# Mutations in a nanobody against a Selenomonas helix-turn-helix protein

The target was a DNA-binding helix-turn-helix protein from Selenomonas.

Target sequence: MLNIERGEGEVRETKKKTNLLVARVASGKTQRQVAQEAQINERVYQNYEYDENEPRIRTAIRIADALGVKDVRSLWGGNPVRA

Starting nanobody (both chains numbered sequentially): EVQLVESGGGLVQPGGSLRLSCAASGRISSINVMGWFRQAPGKGRELVASIIISNGEKYYPDSVEGRFTISRDNAKRMVYLQMNSLRAEDTAVYYCAALVLDSSGKYHKYWGQGTQVTVSS

A model of the two together, with the target as the first chain:
């Protein structure tokens, strides 16, 4: 019936919907804006959004500041505040 | 296909309050962010509030922080914007928006038709 959405071939996009991506969109900022404010290259920032690399702690803090996020665990942590 | 319908706009005096509502319908299970934008005459749309659906985190620009509050009713697929201490510069058409990550891995933004808010003495 409508069970096609679970197959690998049905969803071949490998990009992951990361907490960082969602937070950036919620903040209303572009990838370029966040990268500039965090003092990193835009492509480097994009790799973080796609979970292809992760930032060192100081860079993570600058990104969180750029996004207005107080708790970096909401972006890269394993223990969410909610459920 | 996400459909968004705003309501609650109107005329209000400076210092007054207004509450906007946004009803979402259609394929809403994949909405990641809902928010409110506004557009004053001759200006582009600007974000005034957003909320991440999965965790409830909220975002506001400095121009409205402390005066506007976004909230949602999980059971009714509704998002609200409480606007307090309204000023003349808040006059604009207010749009509800939703961000959806589609099955191709791209994100899409959906807009409602807008509701007019006019702050005038």
């Amino acid at each position: 019936m409508l069970n096609i959405e679970r197959g690998e071939g049905e969803v071949r996009e490998t990009k992951k919907k990361t907490n960082l991506l969602v937070a950036r969109v919620a903040s209303g900022k572009t990838q370029r804006q966040v990268a500039q404010e965090a003092q990193i290259n835009e492509r480097v920032y994009q790799n973080y959004e796609y979970d292809e690399n992760e930032p060192r702690i100081r860079t993570a803090i600058r990104i969180a500041d750029a996004l207005g996020v107080k708790d970096v665990r909401s972006l890269w942590g394993g223990n969410p505040v909610r459920a | 296909e996400v459909q968004l319908v705003e309501s609650g706009g109107g005329l209000v005096q400076p210092g007054g309050s207004l509450r906007l509502s946004c009803a979402a319908s259609g394929r809403i299970s994949s909405i990641n962010v809902m928010g409110w934008f506004r557009q004053a005459p001759g200006k582009g749309r600007e974000l005034v509030a957003s909320i991440i659906i999965s965790n409830g985190e909220k975002y506001y620009p400095d121009s409205v922080e402390g005066r506007f509050t976004i909230s949602r009713d999980n059971a009714k697929r509704m998002v609200y914007l409480q606007m307090n201490s309204l000023r003349a510069e808040d006059t604009a058409v207010y749009y509800c928006a939703a961000l959806v990550l589609d099955s191709s891995g791209k994100y899409h933004k959906y807009w409602g038709q807008g509701t007019q808010v006019t702050v005038s003495s």

All structures and effects on binding were computed by structure prediction, not measured in a laboratory.

## Isoleucine 52 to arginine

The nanobody's Ile52, in CDR2, packed against Val22, Ala23 and Ala26 on a target helix. Next to the parent sequence, the arginine variant was predicted to bind worse. It could not be placed reliably on the target, probably because a long, charged side chain suited this nonpolar patch poorly.

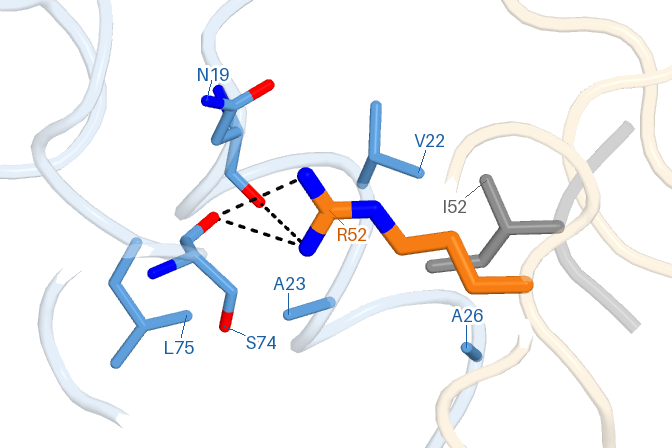
Isoleucine 52 to arginine near target Val22, Ala23 and Ala26, with the old side chain gray, the new one orange and target residues blue. In every panel, a dashed line is a polar contact in that particular model; a bond that most other predictions lack is treated as absent in the text.

## Asparagine 32 to tryptophan, asparagine 55 to aspartate, glycine 56 to tyrosine, tyrosine 59 to methionine

Asn32 in CDR1 grazed target Lys17 and Val22. In CDR2, Tyr59 lay against target Ala26, Ser27 and Val69, while Asn55 and Gly56 made no lasting contact. The expected effect was weaker binding. No dependable complex emerged; added bulk or loss of the ring at 59 may have been responsible.

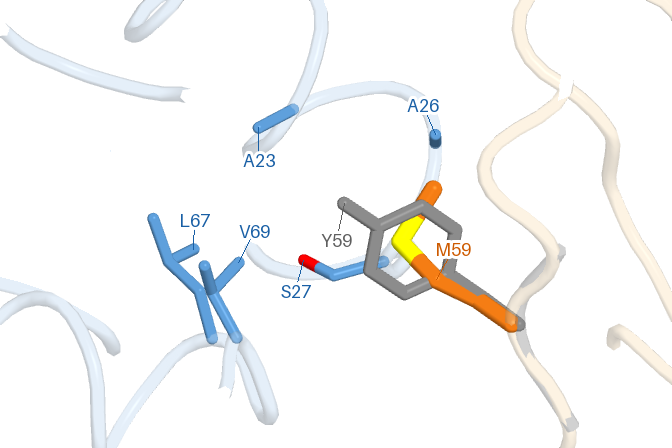
Tyrosine 59 to methionine, overlaid on the parent's pose near target Ala26, Ser27 and Val69.

## Valine 33 to phenylalanine, serine 50 to lysine, tyrosine 59 to tryptophan, leucine 99 to aspartate

Val33, Ser50 and Tyr59 all touched target Ala26, and Ser50 hydrogen-bonded to its backbone. Leu99 in CDR3 rested on target Val25. The prediction classed this set as affinity-reducing. The binding mode became uncertain, plausibly because larger residues crowded Ala26 and a charge faced Val25.

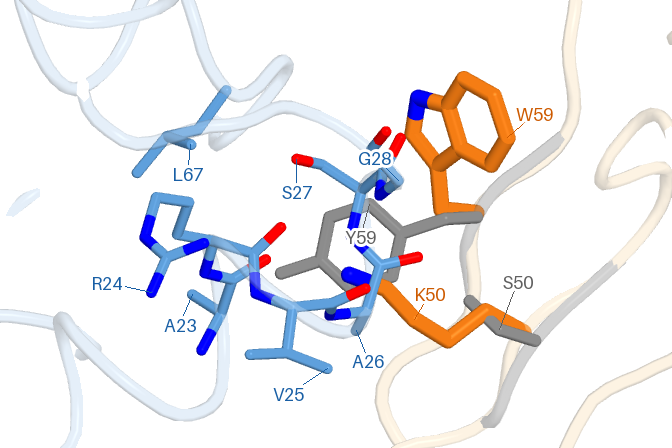
Tyrosine 59 to tryptophan and serine 50 to lysine, overlaid on the parent's pose near target Ala26 and Ser27.

## Glycine 56 to aspartate

Gly56 in CDR2 had no consistent partner on the target. The variant's modelled grip was no tighter or looser than before. Aspartate also found no partner, suggesting that the position lay outside the interface. The parent sequence was kept.

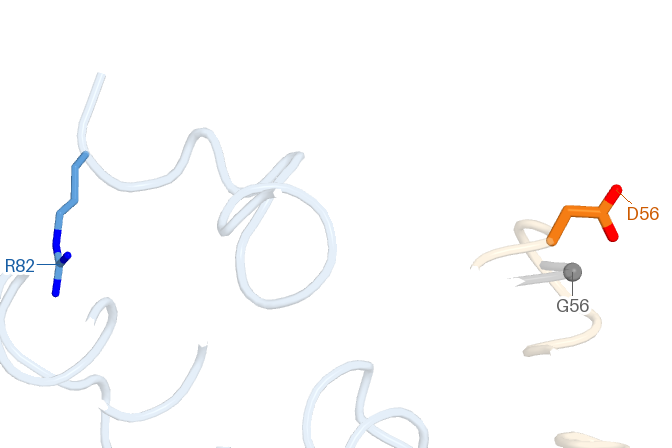
Glycine 56 to aspartate, shown with target Arg82.

## Asparagine 32 to glutamate

Asn32 only brushed target Lys17 and Val22. Predicted binding after the mutation was on par with that of the parent sequence, which was retained. Glutamate packed against Lys17 and formed a salt bridge with it, and the nanobody shifted position. The cost of stripping water from the charges may have offset their attraction.

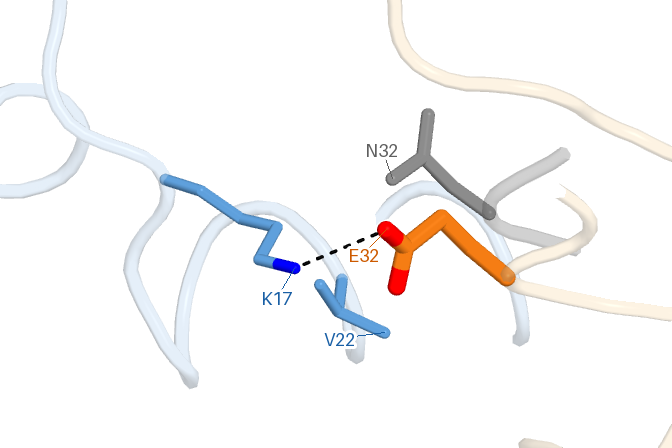
Asparagine 32 to glutamate beside target Lys17 and Val22.

## Asparagine 32 to tyrosine, serine 50 to asparagine

Asn32 sat lightly against target Lys17 and Val22, and Ser50 hydrogen-bonded to the backbone of target Ala26. As a result of these mutations, predicted affinity decreased. No trustworthy arrangement was found. Asparagine may have been too large to reproduce serine's bond, although the tyrosine could also have interfered.

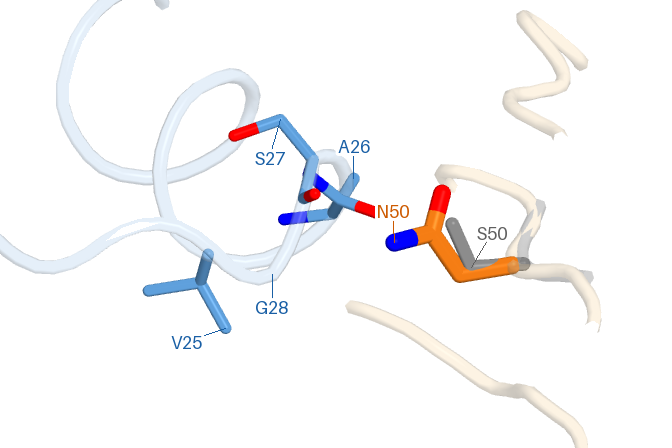
Serine 50 to asparagine, overlaid on the parent's pose near target Ala26.

## Serine 50 to lysine, isoleucine 52 to glycine, glycine 56 to tyrosine, leucine 99 to methionine

Ser50 and Ile52 met the target helix around Ala26, Leu99 touched target Val25, and Gly56 was free. Compared with the parent sequence, this variant was predicted to bind worse. Its placement was unreliable. Removing the isoleucine side chain and forcing lysine against the helix were both plausible causes.

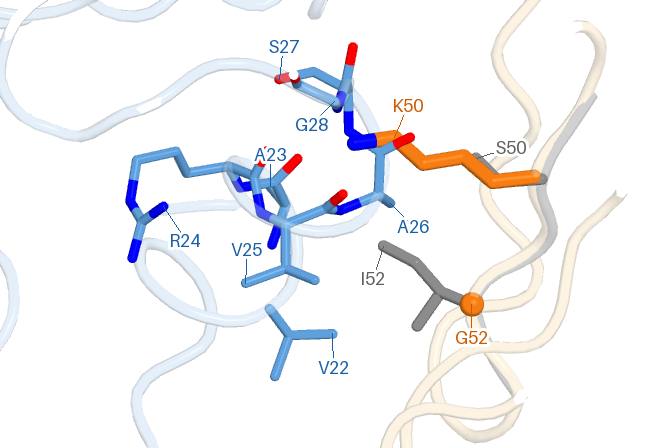
Serine 50 to lysine and isoleucine 52 to glycine, overlaid on the parent's pose near target Val22, Ala23 and Ala26.

## Asparagine 32 to aspartate, serine 54 to alanine, serine 104 to isoleucine, tyrosine 107 to glutamate

Asn32 grazed target Lys17 and Val22. Ser54 in CDR2, and Ser104 and Tyr107 in CDR3, had no stable contacts. The mutations were expected to strengthen binding, and the variant became the parent sequence.

Asp32 formed a salt bridge with target Lys17, while Glu107 formed one with target Arg24 and packed on Val25. Ala54 brushed target Val81, and Ile104 brushed Glu13 and Lys15. The nanobody shifted, and its Leu101 backbone gained a hydrogen bond to Lys17. Charge complementarity probably helped, but no mutation could be credited individually.

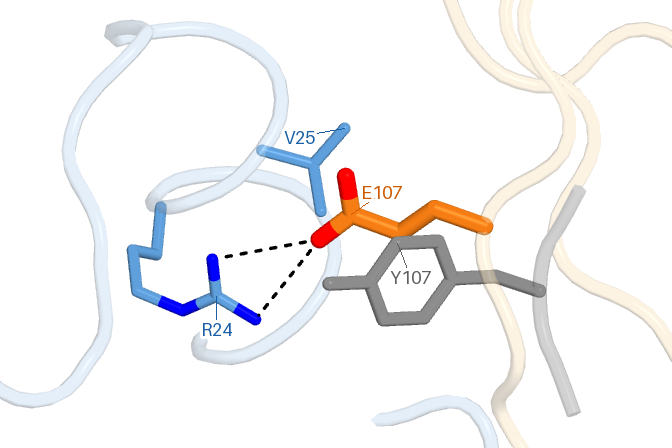
Tyrosine 107 to glutamate beside target Arg24 and Val25.

## Leucine 101 to isoleucine

Leu101 in CDR3 packed against target Lys17, Leu21, Val22 and Val25, and its backbone hydrogen-bonded to Lys17. The mutation was predicted to be affinity-enhancing and was carried forward. Isoleucine kept the same partners, so the contacts did not explain the gain. Its branch near the backbone may have improved the fit or steadied the loop.

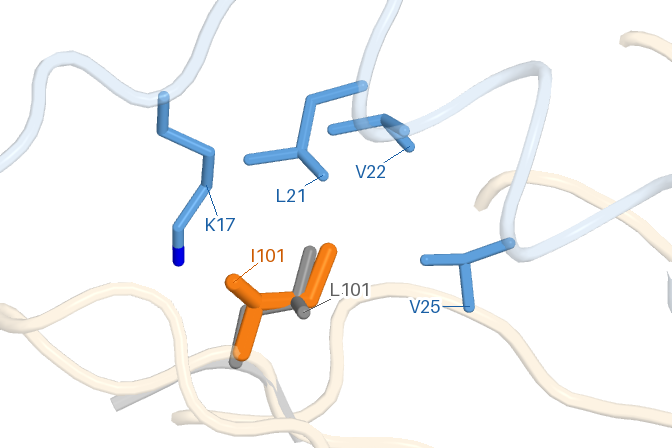
Leucine 101 to isoleucine among target Lys17, Leu21, Val22 and Val25.

## Aspartate 32 to glutamate, tyrosine 59 to tryptophan, leucine 99 to isoleucine, glutamate 107 to asparagine

Asp32 and Glu107 paired with target Lys17 and Arg24, respectively. Tyr59 covered target Ala23, Ala26, Ser27 and Val69, and Leu99 touched Val25. The variant's computed grip was looser than before.

Glu32 and Ile99 preserved their predecessors' contacts, but Trp59 reached only Ser27, and Asn107 lacked the salt bridge. The nanobody's Leu47 also lost contact with Ser27. A poor fit of the larger ring may have contributed.

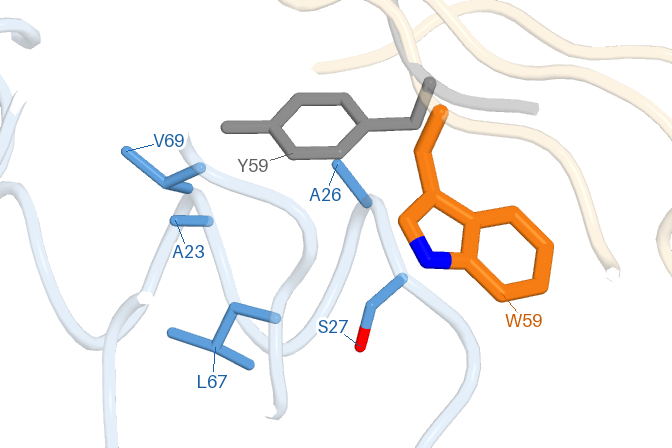
Tyrosine 59 to tryptophan near target Ala23, Ala26, Ser27 and Val69.

## Valine 33 to proline, isoleucine 52 to threonine, tyrosine 59 to leucine, leucine 99 to glutamine

Val33, Ile52 and Tyr59 surrounded target Ala26, and Leu99 lay on target Val25. Predicted binding after these mutations was far worse than that of the parent sequence. No credible complex was obtained. Polar replacements, a proline and the loss of a ring probably disrupted the nonpolar surface that met the helix.

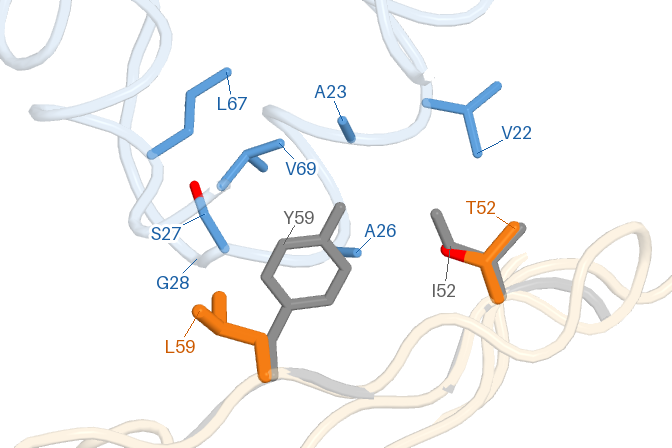
Tyrosine 59 to leucine and isoleucine 52 to threonine, overlaid on the parent's pose near target Val22, Ala26 and Val69.

## Glutamate 57 to phenylalanine, valine 100 to isoleucine, isoleucine 104 to glycine, glutamate 107 to leucine

Glu57 in CDR2 grazed target Ser74, Val100 had no steady partner, and Ile104 skimmed target Arg12, Glu13 and Lys15. Glu107 engaged target Arg24 and Val25. With these mutations, predicted affinity held, and the parent sequence stayed in place.

Phe57 and Ile100 made no lasting contact, Gly104 brushed Lys15, and Tyr59 lost Ala23 and Val69. Leu107 still packed on Val25 without the salt bridge, suggesting that the Arg24 pairing was dispensable in this combination.

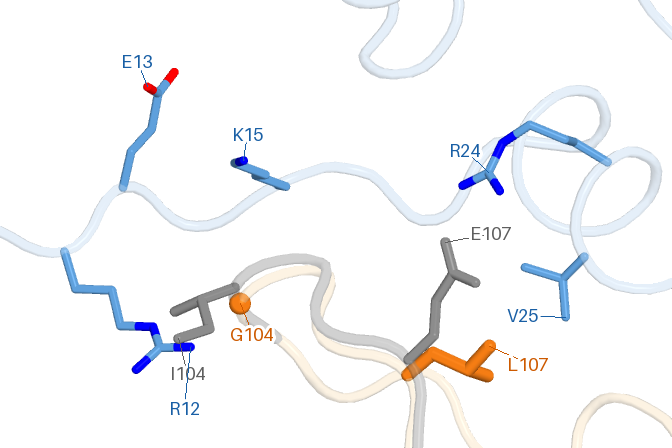
Glutamate 107 to leucine and isoleucine 104 to glycine, with target Lys15, Arg24 and Val25.

## Aspartate 32 to asparagine, serine 103 to proline, isoleucine 104 to serine, glutamate 107 to histidine

Asp32 and Glu107 formed salt bridges with target Lys17 and Arg24. Ser103 in CDR3 shared a backbone-to-backbone hydrogen bond with target Lys15, which Ile104 touched lightly. Next to the parent sequence, the variant was predicted to bind far worse.

The salt bridges disappeared, as did the Lys15 bond, consistent with proline's lack of a backbone amide hydrogen. Ser104 packed on target Arg12, and His107 on Val25. The combined polar losses probably outweighed that packing.

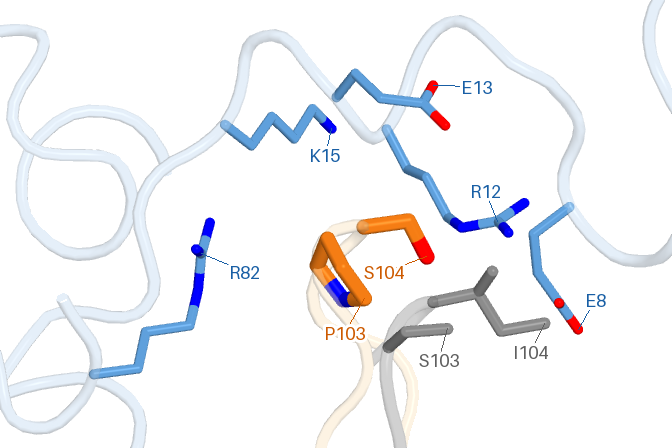
Serine 103 to proline and isoleucine 104 to serine near target Arg12, Glu13 and Lys15.

## Aspartate 32 to tryptophan, isoleucine 101 to arginine

Both original residues engaged target Lys17, and Ile101 also packed on target Leu21, Val22 and Val25. The expected effect was much weaker binding. The nanobody could not be positioned with confidence. Tryptophan removed the charge complementary to Lys17, and arginine likely suited neither that lysine nor the hydrophobic patch.

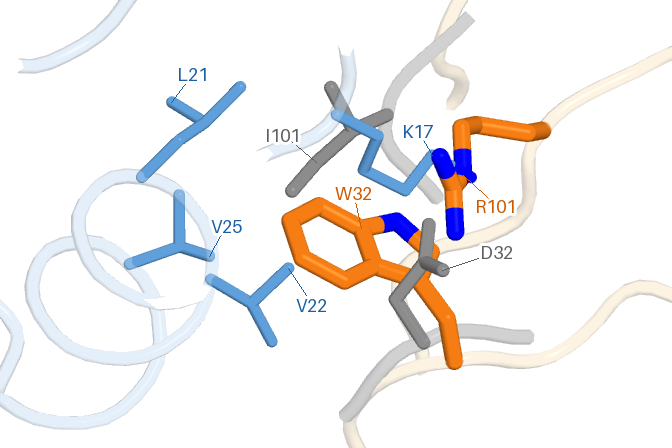
Isoleucine 101 to arginine and aspartate 32 to tryptophan, overlaid on the parent's pose near target Lys17, Leu21, Val22 and Val25.

## Isoleucine 53 to threonine, tyrosine 59 to phenylalanine

Ile53 in CDR2 had no regular target contact, whereas Tyr59 lay across target Ala23, Ala26, Ser27 and Val69. The pair was classed as affinity-enhancing in the prediction, giving a new parent sequence.

Phe59 kept those partners, Thr53 remained free, and the nanobody's Glu57 gained packing on Val69. Dropping the hydroxyl may have suited this largely nonpolar surface, although an indirect effect of threonine could not be excluded.

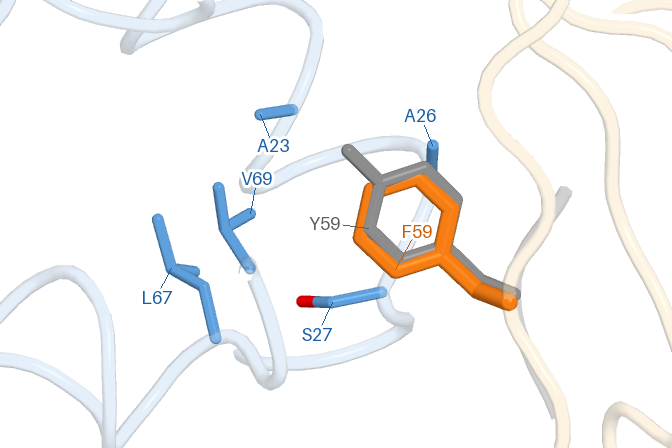
Tyrosine 59 to phenylalanine beside target Ala23, Ala26, Ser27 and Val69.

## Isoleucine 104 to serine

Ile104 made glancing contact with Glu13 and Lys15 in a target loop. The variant's predicted grip was about as tight as before, and it was not adopted. Serine merely brushed Lys15, suggesting that the larger side chain had contributed little.

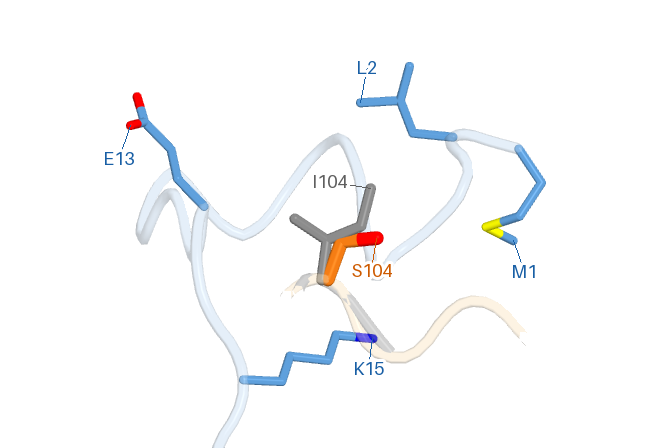
Isoleucine 104 to serine near target Glu13 and Lys15.

## Leucine 99 to phenylalanine

Leu99 rested on target Val25. Modelled binding after the mutation matched that of the parent sequence, which was kept. Phenylalanine also packed on Val25, while the nanobody's Asp32 lost its packing against target Lys17. The site apparently accepted a larger hydrophobic residue without net benefit.

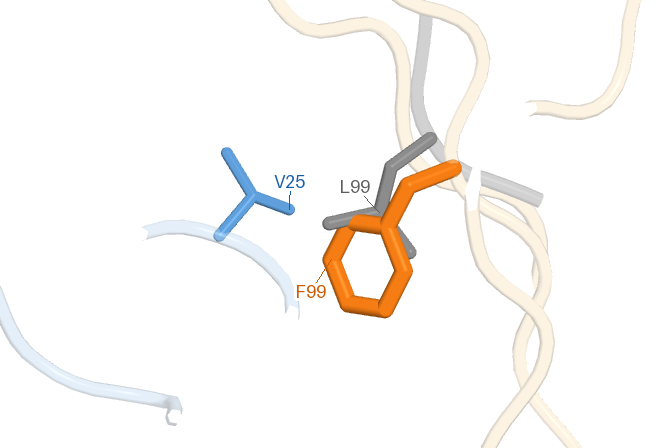
Leucine 99 to phenylalanine beside target Val25.

## Isoleucine 101 to aspartate

Ile101 packed on target Leu21, Val22 and Val25, with its backbone hydrogen-bonded to target Lys17. As a result of this mutation, predicted affinity fell sharply. The nanobody shifted, and aspartate formed a salt bridge with Lys17 in place of those contacts. The charge pair apparently could not replace the hydrophobic packing and backbone bond.

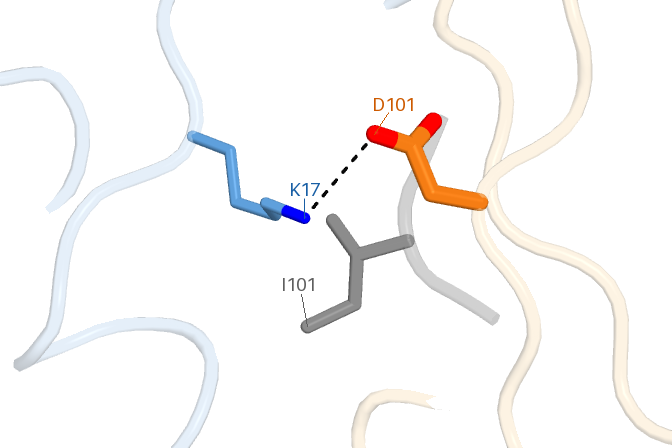
Isoleucine 101 to aspartate near target Lys17, with the parent overlaid on the new pose.

## Methionine 34 to leucine, isoleucine 104 to serine

Met34 in CDR1 had no persistent target contact, and Ile104 grazed target Glu13 and Lys15. Next to the parent sequence, the variant was predicted to bind equally well and was not carried forward. Leu34 stayed off the target, while the Ser104 backbone hydrogen-bonded to Lys15. That peripheral bond seemed to add little.

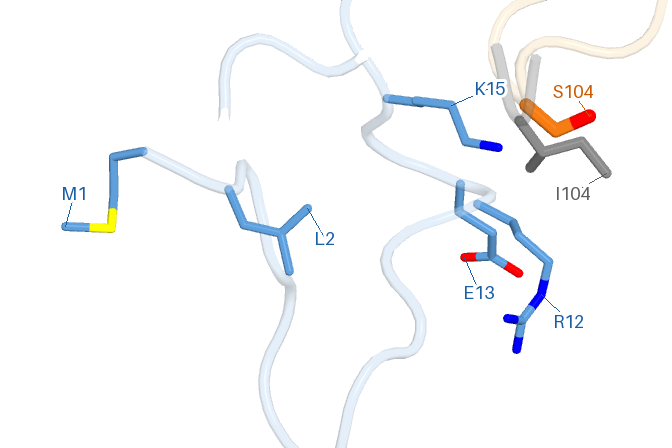
Isoleucine 104 to serine near target Arg12, Glu13 and Lys15.

## The final design and what the predictions favored

The best design carried Asp32, Thr53, Ala54, Phe59, Ile101, Ile104 and Glu107 in place of the starting residues. It was predicted to bind far better than the starting nanobody, with a confidently modelled interface.

Final sequence: EVQLVESGGGLVQPGGSLRLSCAASGRISSIDVMGWFRQAPGKGRELVASIITANGEKFYPDSVEGRFTISRDNAKRMVYLQMNSLRAEDTAVYYCAALVIDSIGKEHKYWGQGTQVTVSS

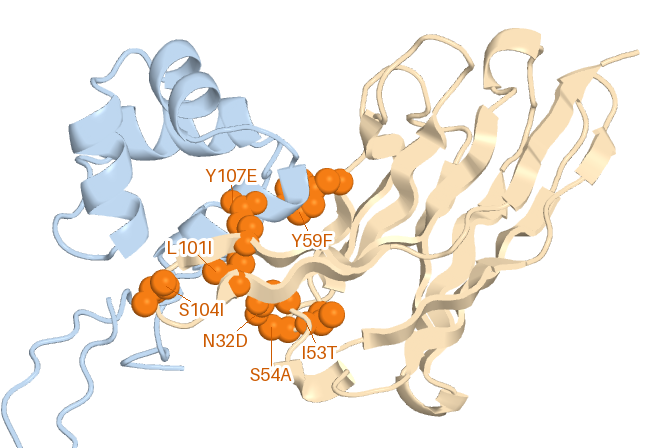
The final complex, with the target pale blue, the nanobody pale orange and side chains that differ from the start as orange spheres.

The predictions favored a close, largely hydrophobic fit to the target helix from Leu21 to Ser27. Nanobody position 101 preferred isoleucine against Leu21, Val22 and Val25, while leucine or phenylalanine at 99 covered Val25. Val33, Ile52 and a small, hydrogen-bonding Ser50 enclosed target Ala26. The best design used phenylalanine at 59 to span the helix and target Val69.

Polar contacts bordered this core. Nanobody Asp32 and Glu107 complemented target Lys17 and Arg24, Glu57 hydrogen-bonded to target Ser74, and the backbone at 101 and 103 bonded to target Lys17 and Lys15. A new salt bridge alone did not ensure a predicted gain, and positions 56 and 104 tolerated substitution.

The predictions most directly disfavored charge in the hydrophobic core, namely arginine at 52 or aspartate at 101. Larger residues at 50, aromatic residues at 32, tryptophan or non-aromatic residues at 59, and proline at 33 or 103 also appeared best avoided, although each was tested only alongside other mutations.